User: The target is a predicted phosphatase from Coriobacteriia, and the binder is a nanobody, numbered sequentially along its chain.

Target: MALSTVVFDFDGTLHDSMQVYPRALKAVCQGLMDRGLVERREMGDGEIAGYIGLTTKEMWQTFAPDLDEATQRQSGIEVGRTMDELIANGESKLYDGVPDMLQRVFDMGLDLVFLSNCRIAYQEVCRKAFGMDAWFSAYYNSEEAHDLPKEVIFERIAEVFDGDYLIVGDRDKDLQIAQVHGLPSIGCLYGYGSREELACATYLVESPGDVANIIETLL

Starting binder: QWQLVESGGGLVQAGGSLRLSCTASGFTFSFYSMGWYRQTAGNEREWVAFISSDGDTYYADSVKGRFTISRDNAKNTVYLQMNSLKPEDTAVYYCATSELFGNFLIDYWGQGTPVTVSS

Predicted starting complex, target first:
């Protein structure tokens, strides 16, 4: 059997979600101030950038140490919804080189499968905003799968798509699919994961164009 | 602060049983799915079992029929009942959960509890 299916992660692999995430976070934080739940002040981009590097707990301890858990949880939902709105308004992009890479892989005659730890609404907004149906045969997300781990969701992909598989992602959760199922993998160093996190990938790449170059050698 | 604490690990003979517990604090436990993972020296962590917030359960093929995951939301505790243990089950066992913030999963892990299965 030969390579027939490529399974792609989305955020940090294809989607430069940092085009919208800091803006969504800032908007939600401003909304908390407007509601009187946090003391009003001006928030600069440097403050928001600092929060991106923190855990959720560290961020809340710095920004709003007295904010209750229910409001913290609702704020996370509002960040996601705000990202959806920004994406729907055309305010995000795929990484430079990704559309060309997806087109090259599609032209090789391979099935492209989306697999993301995301909400249904996020998947649908991104699918439309980026015209992903031009390349992808199927979409799998964690919400429809009742928050199952990606390595379990992959079993559903394998029921539909026969042949050999390649996993492409930027985080250890993606590489775990490959490890559990004995598959080759591409670790995308240009995304959110560290080199250490991706060290066990079959291939490491520093740009989206290199993804297509590797796949071409596997045909 | 989100905290997960495993207990119940130890030394057991092949064919024996152990019950692991993981007690959670610092969050509303009933809202979150819980997982068990294990790690042998020199290898990546591997998924073992998963229980959704609604109580649906899922297992890795290597443990199906031998391991049972369950939860007690009143005690903020997830359990892993491990039966018919094999030497291959020797590992450090971790419980974990994830929080979705925006569209990013943030993982929380316990410190781990070692399990040794002797032949």
């Amino acid at each position: 059997m030969a390579l027939s299916t490529v399974v792609f992660d989305f955020d940090g692999t294809l989607h430069d979600s940092m085009q919208v995430y800091p803006r969504a976070l800032k908007a939600v934080c401003q909304g908390l101030m407007d509601r009187g739940l946090v003391e009003r002040r001006e928030m600069g981009d440097g403050e928001i950038a600092g929060y991106i590097g923190l855990t959720t707990k560290e961020m809340w301890q710095t920004f709003a140490p007295d904010l209750d858990e229910a409001t913290q949880r609702q704020s996370g939902i509002e960040v996601g919804r705000t990202m959806d709105e920004l994406i729907a308004n055309g305010e995000s992009k795929l990484y430079d080189g990704v559309p060309d890479m997806l087109q090259r892989v599609f032209d090789m005659g391979l099935d492209l499968v989306f697999l993301s730890n995301c909400r249904i609404a996020y998947q649908e907004v991104c699918r439309k905003a980026f015209g992903m149906d031009a390349w992808f045969s199927a979409y799998y997300n964690s919400e429809e799968a009742h928050d199952l781990p990606k390595e379990v969701i992959f079993e559903r992909i394998a029921e539909v798509f026969d042949g050999d598989y390649l996993i492409v992602g930027d985080r250890d959760k993606d590489l775990q699919i490959a490890q559990v199922h004995g598959l080759p993998s591409i670790g995308c160093l240009y995304g959110y994961g560290s080199r250490e996190e991706l060290a066990c990938a079959t291939y490491l790449v520093e740009s989206p164009g290199d993804v297509a170059n590797i796949i071409e050698t596997l045909l | 602060q989100w905290q997960l604490v495993e207990s119940g690990g130890g030394l057991v003979q092949a064919g024996g049983s152990l019950r692991l517990s993981c007690t959670a604090s610092g969050f509303t436990f009933s809202f979150y799915s819980m997982g068990w993972y294990r790690q042998t020296a020199g290898n990546e962590r591997e998924w073992v079992a998963f229980i959704s917030s609604d109580g649906d359960t899922y297992y890795a093929d290597s443990v199906k029929g031998r391991f049972t995951i369950s939860r007690d939301n009143a005690k903020n505790t997830v359990y892993l009942q491990m039966n018919s243990l094999k030497p291959e089950d020797t590992a450090v066992y971790y419980c974990a959960t994830s929080e979705l913030f925006g569209n990013f999963l943030i993982d929380y892990w316990g410190q781990g509890t070692p399990v040794t299965v002797s032949s």

Model: All structures and binding effects discussed here are computed, not measured.

User: The binder's T28, in CDR1, hydrogen-bonds to target E69 through both backbone and side chain. Quick sanity check on T28R: gain, loss, or wash?

Model: A predicted wash, so the start remains the parent sequence, the best design so far. R28 finds no steady partner, which suggests that the bonds to E69 are dispensable.

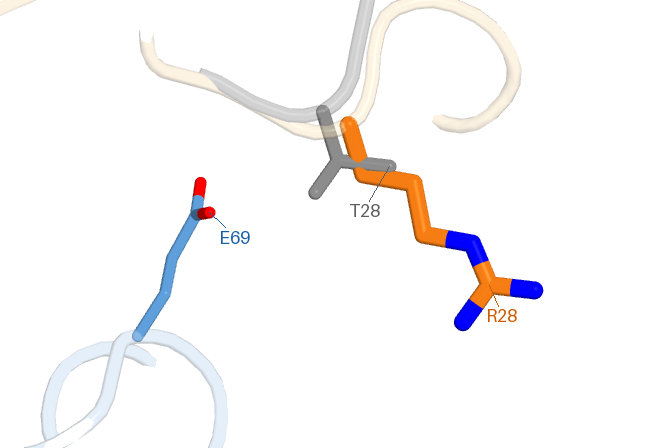
T28R beside target E69, with the old side chain gray, the new one orange and target residues blue. Each close-up shows one of several predicted models, with close polar atoms joined by dashes; the discussion ignores those that don't recur across predictions.

User: In CDR3, F101 nestles among target Y21, L25, T56, M59, W60, G76 and V79. Does F101H sacrifice binding strength?

Model: Yes, a great deal of predicted strength is sacrificed. The variant cannot be placed reliably on the target. Histidine is probably too polar for this largely hydrophobic pocket.

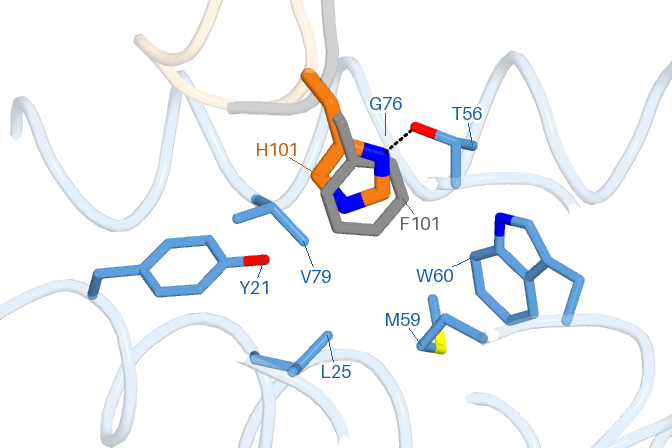
F101H among target Y21, L25, M59, W60 and V79.

User: The binder's G102 shares a backbone hydrogen bond with target G76. If the G102K variant were made, would it lose grip?

Model: Yes, its modelled grip would loosen sharply. No dependable binding arrangement emerges. With the backbones so close, there may be little room for a long, charged side chain.

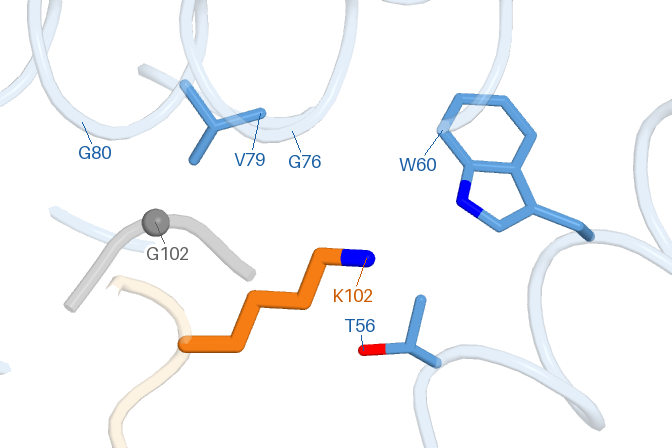
G102K with target T56, W60, G76, V79 and G80.

User: N103 in CDR3 hydrogen-bonds to target R119 and rests against Y122. Does N103G strengthen binding?

Model: No, predicted binding gets far weaker, and the binder's placement becomes uncertain. Glycine removes the polar side chain and may also leave the loop too flexible.

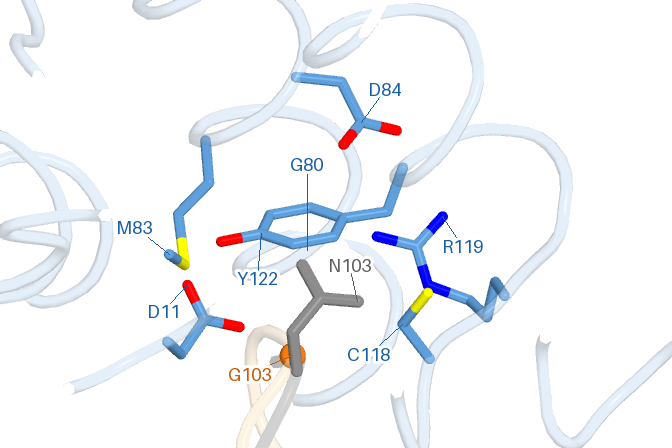
N103G with target G80, D84, R119 and Y122.

User: The binder's E99, early in CDR3, lies against target T56. Should I expect E99S to boost binding?

Model: No, expect a steep decline, with no trustworthy model of the complex. The contact with T56 does not explain so large an effect.

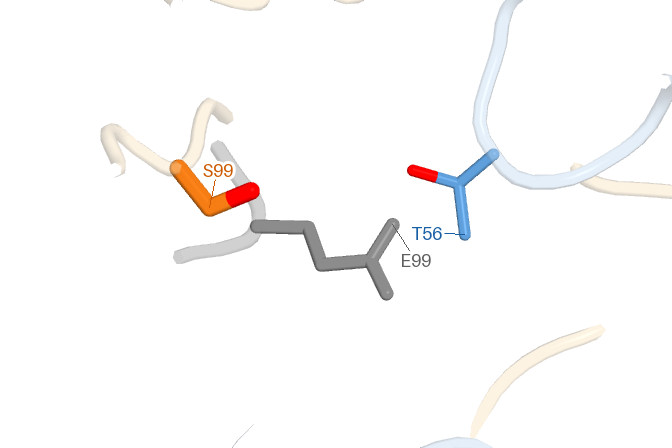
E99S near target T56, with the variant laid onto the parent sequence's pose.

User: F27 in CDR1 grazes target E69, while L100 in CDR3 just reaches target N117 and R119. Quick check on F27E with L100W: gain, loss, or wash?

Model: A large predicted gain, and this variant becomes the parent sequence. W100 spreads over target N117, C118, R119, S142, E143 and D147, and hydrogen-bonds to D147. Binder G102 and N103 add hydrogen bonds to target R119 and G80, respectively. E27 has no stable contact, and neighbouring T28 loses its bonds to E69. The broad indole ring plausibly fills space that leucine leaves empty, though neither replacement is tested alone.

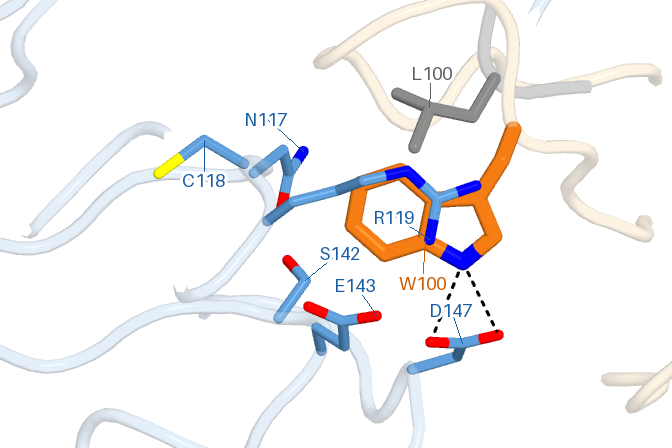
L100W with target N117, C118, R119, S142, E143 and D147.

User: In CDR3, F104 now touches target D11, Y21, M83 and Y122, and D107 brushes target K173. Does F104R with D107P sacrifice strength?

Model: Yes, computed strength falls a long way. R104 hydrogen-bonds to target Y21 but gives up phenylalanine's other contacts, and P107 has no lasting partner. Lost aromatic packing, a loop constrained by proline, or both could be responsible.

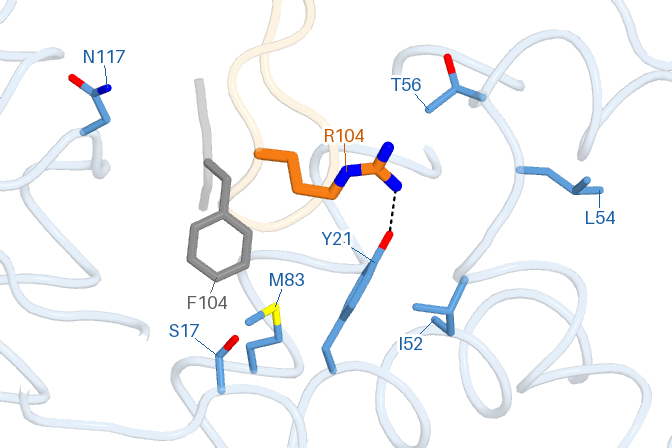
F104R with target S17, Y21, M83 and N117.

User: S52 in CDR2 makes no consistent contact with the target. Would an S52H variant lose grip?

Model: No, its predicted grip would tighten, and S52H joins the parent sequence. H52 lies against target H146 and D147 and hydrogen-bonds to D147. Binder S33 and D54 gain hydrogen bonds to D147 and H146, respectively, while binder E27 forms a salt bridge with target K57. Histidine seems to span a gap to this target loop that serine cannot.

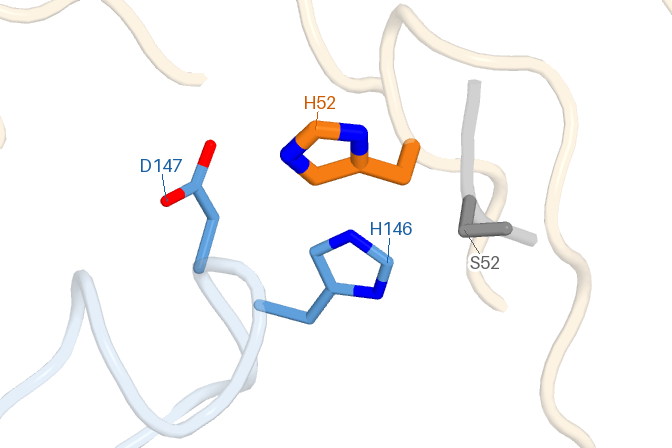
S52H beside target H146 and D147.

User: With binder H52 now resting on target H146 and D147, does H52N strengthen binding?

Model: No, modelled binding gets weaker, so H52 stays. N52 only skims H146, and binder D54 and D56 lose their contacts with that residue. Asparagine, like serine, can hydrogen-bond, so the ring's packing surface is probably what matters.

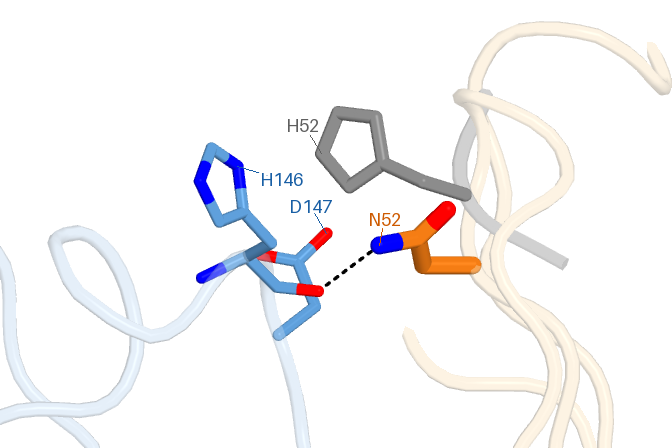
H52N beside target H146 and D147.

User: S33 in CDR1 hydrogen-bonds to target D147. Should I expect a boost from S33E?

Model: No, expect a large decline. E33 still touches D147, but the hydrogen bond gives way to a close meeting of negative charges, and binder F50 loses contact with D147. Repulsion is the likely cause.

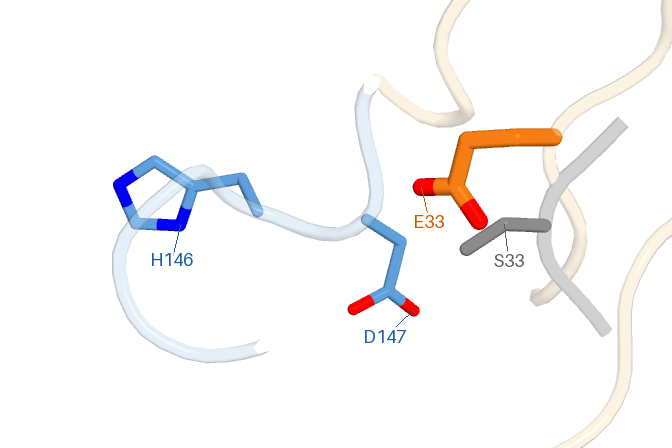
S33E beside target H146 and D147.

User: The binder's E27 has its salt bridge to target K57 and sits near the negative charge of target E69. Is E27R a gain, a loss, or a wash?

Model: A predicted gain, and R27 is carried into the parent sequence. Arginine itself makes only glancing contact with E69, but binder F31 now packs against E69, binder Y32 hydrogen-bonds to it, and the backbone of binder W2 bonds to K57. Relieving the repulsion may let CDR1 settle, outweighing the loss of both the salt bridge and H52's hydrogen bond to target D147.

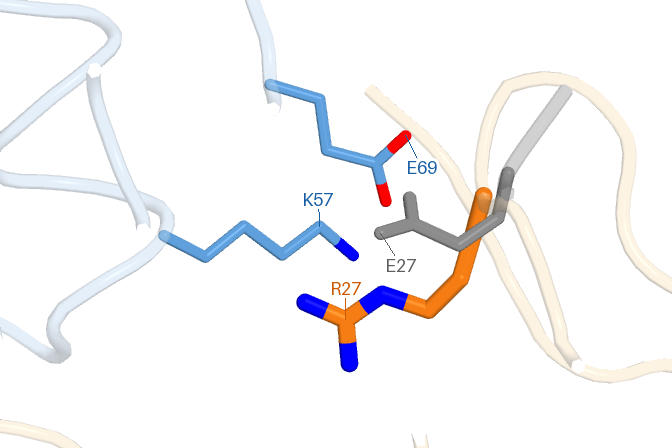
E27R with target K57 and E69.

User: F31 in CDR1 leans on target E69 and R73. Does F31W sacrifice binding strength?

Model: No, predicted strength is about preserved, and the parent sequence keeps F31. W31 retains those contacts and adds target A70, while binder Y32 loses its packing against R73. This spot appears to accept a larger ring without rewarding it.

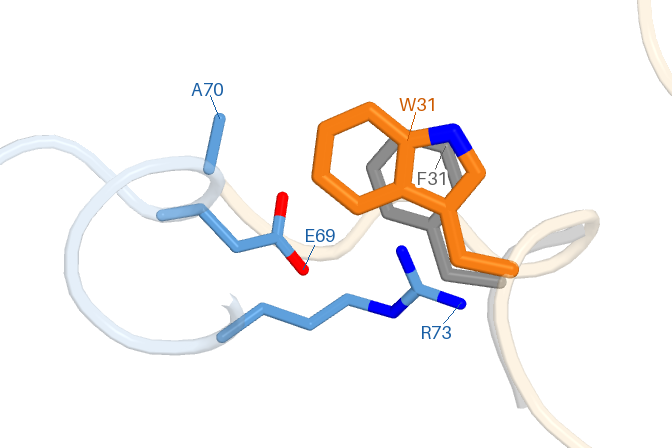
F31W with target E69, A70 and R73.

User: The binder's F104 sits against target D11, M83 and Y122. If F104R were made alone, would the variant lose grip?

Model: Yes, its computed grip would loosen greatly, and no reliable bound structure results. This replacement is therefore damaging in the predictions even without D107P. Despite the nearby acidic D11, the site seems to prefer an uncharged ring.

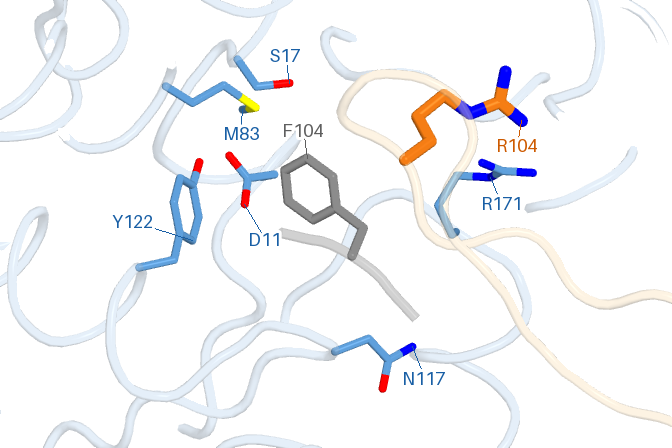
F104R near target D11, M83 and Y122, with the variant laid onto the parent sequence's pose.

User: In CDR3, L105 shares a backbone hydrogen bond with target N117 and touches target D147, while binder D107 forms a salt bridge with target K173. Does L105R with D107T strengthen binding?

Model: No, predicted binding gets much weaker. R105 gains a salt bridge and a hydrogen bond with D147, but its backbone bond to N117 is gone, and T107 hardly reaches K173. Binder S33 also loses its bond to D147. The new charge pair apparently cannot repay these losses, although the blame cannot be divided between the replacements.

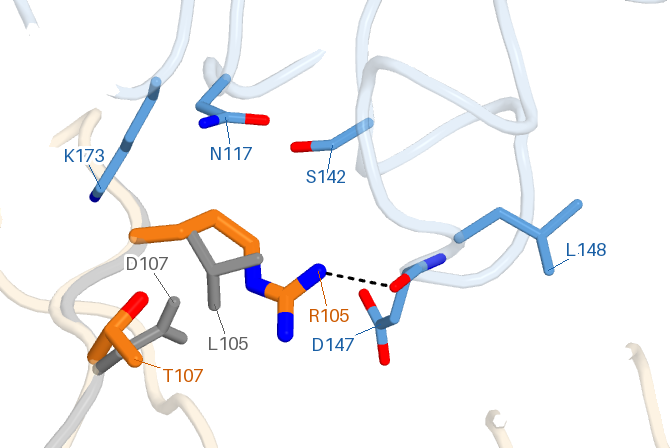
L105R and D107T with target N117, D147 and K173.

User: Binder F101 fills the pocket around target Y21, M59 and W60, and the backbone of binder G102 bonds to target G76 and R119. Should I expect F101T with G102L to boost binding?

Model: No, expect a severe decline. T101 keeps only a faint contact with target T56. L102 reaches target Y21, G76 and V79 and still bonds to R119, but loses the backbone bond to G76. A poorly filled pocket and a displaced backbone may both contribute.

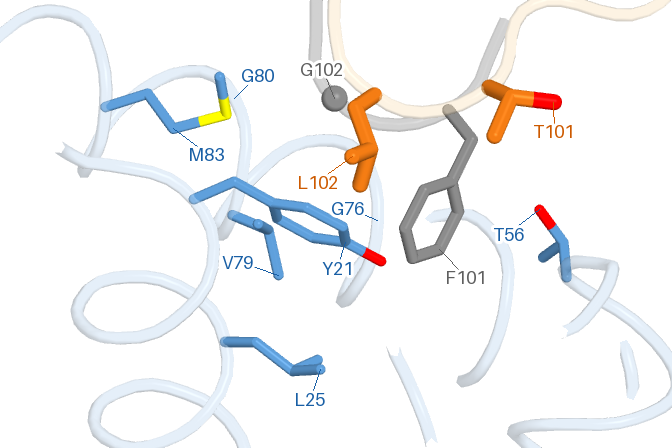
F101T and G102L with target Y21, T56, G76 and V79.

User: Suppose F101 stays and only binder G102, with its backbone bonds to target G76 and R119, changes. Quick check on G102F: gain, loss, or wash?

Model: A large predicted loss. F102 contacts target Y21, L25, M59, G76 and V79 and keeps the R119 bond, yet the G76 bond disappears again. Together with the lysine and leucine variants, this suggests that bulk here prevents close backbone approach and may compete for F101's pocket.

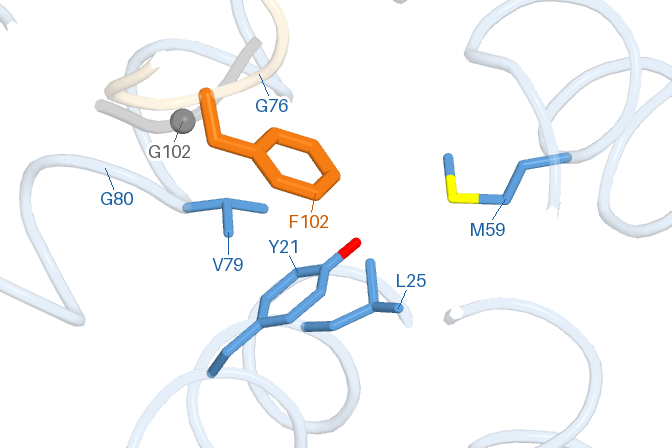
G102F with target Y21, L25, M59, G76 and V79.

User: Which variant ranks best overall?

Model: The one carrying F27R, S52H and L100W relative to the start. Its predicted binding is far better than the starting binder's, and its interface is modelled with confidence.

Its sequence is: QWQLVESGGGLVQAGGSLRLSCTASGRTFSFYSMGWYRQTAGNEREWVAFIHSDGDTYYADSVKGRFTISRDNAKNTVYLQMNSLKPEDTAVYYCATSEWFGNFLIDYWGQGTPVTVSS

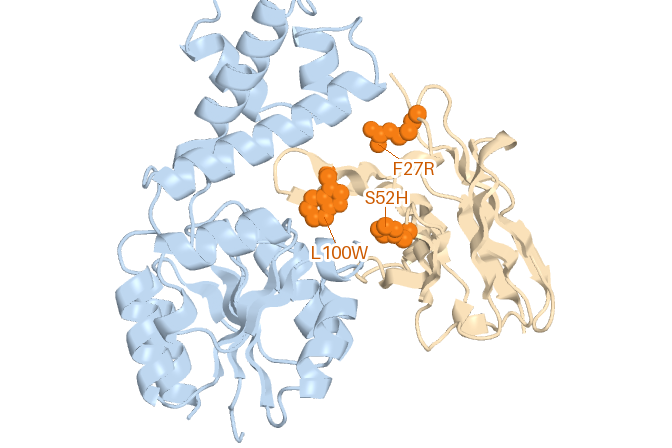
The whole final complex, with the target pale blue, the binder pale orange and the side chains that differ from the start as orange spheres.

User: What does this target want from a binder?

Model: The predictions favor an interface carried by the binder's CDR3. They favor a hydrophobic ring at F101 for the pocket around target Y21 and W60, glycine at 102 for close approach to target G76, a hydrogen-bonding side chain at N103, and an aromatic F104 against target M83 and Y122. Binder E99 is worth keeping, for unclear reasons. The broad W100, the nonpolar L105 and the acidic D107 also belong to the favored loop, though their evidence comes only from paired replacements.

Around that core, the target's H146 and D147 suit histidine at binder position 52 and a small hydrogen-bond donor at 33. Near target E69, arginine fares better than glutamate at binder position 27, while 28 and 31 tolerate the replacements tried. The predictions argue against placing acids beside target D147 or E69, exchanging CDR3's phenylalanines for polar or charged residues, and adding bulk at the expense of that loop's backbone hydrogen bonds.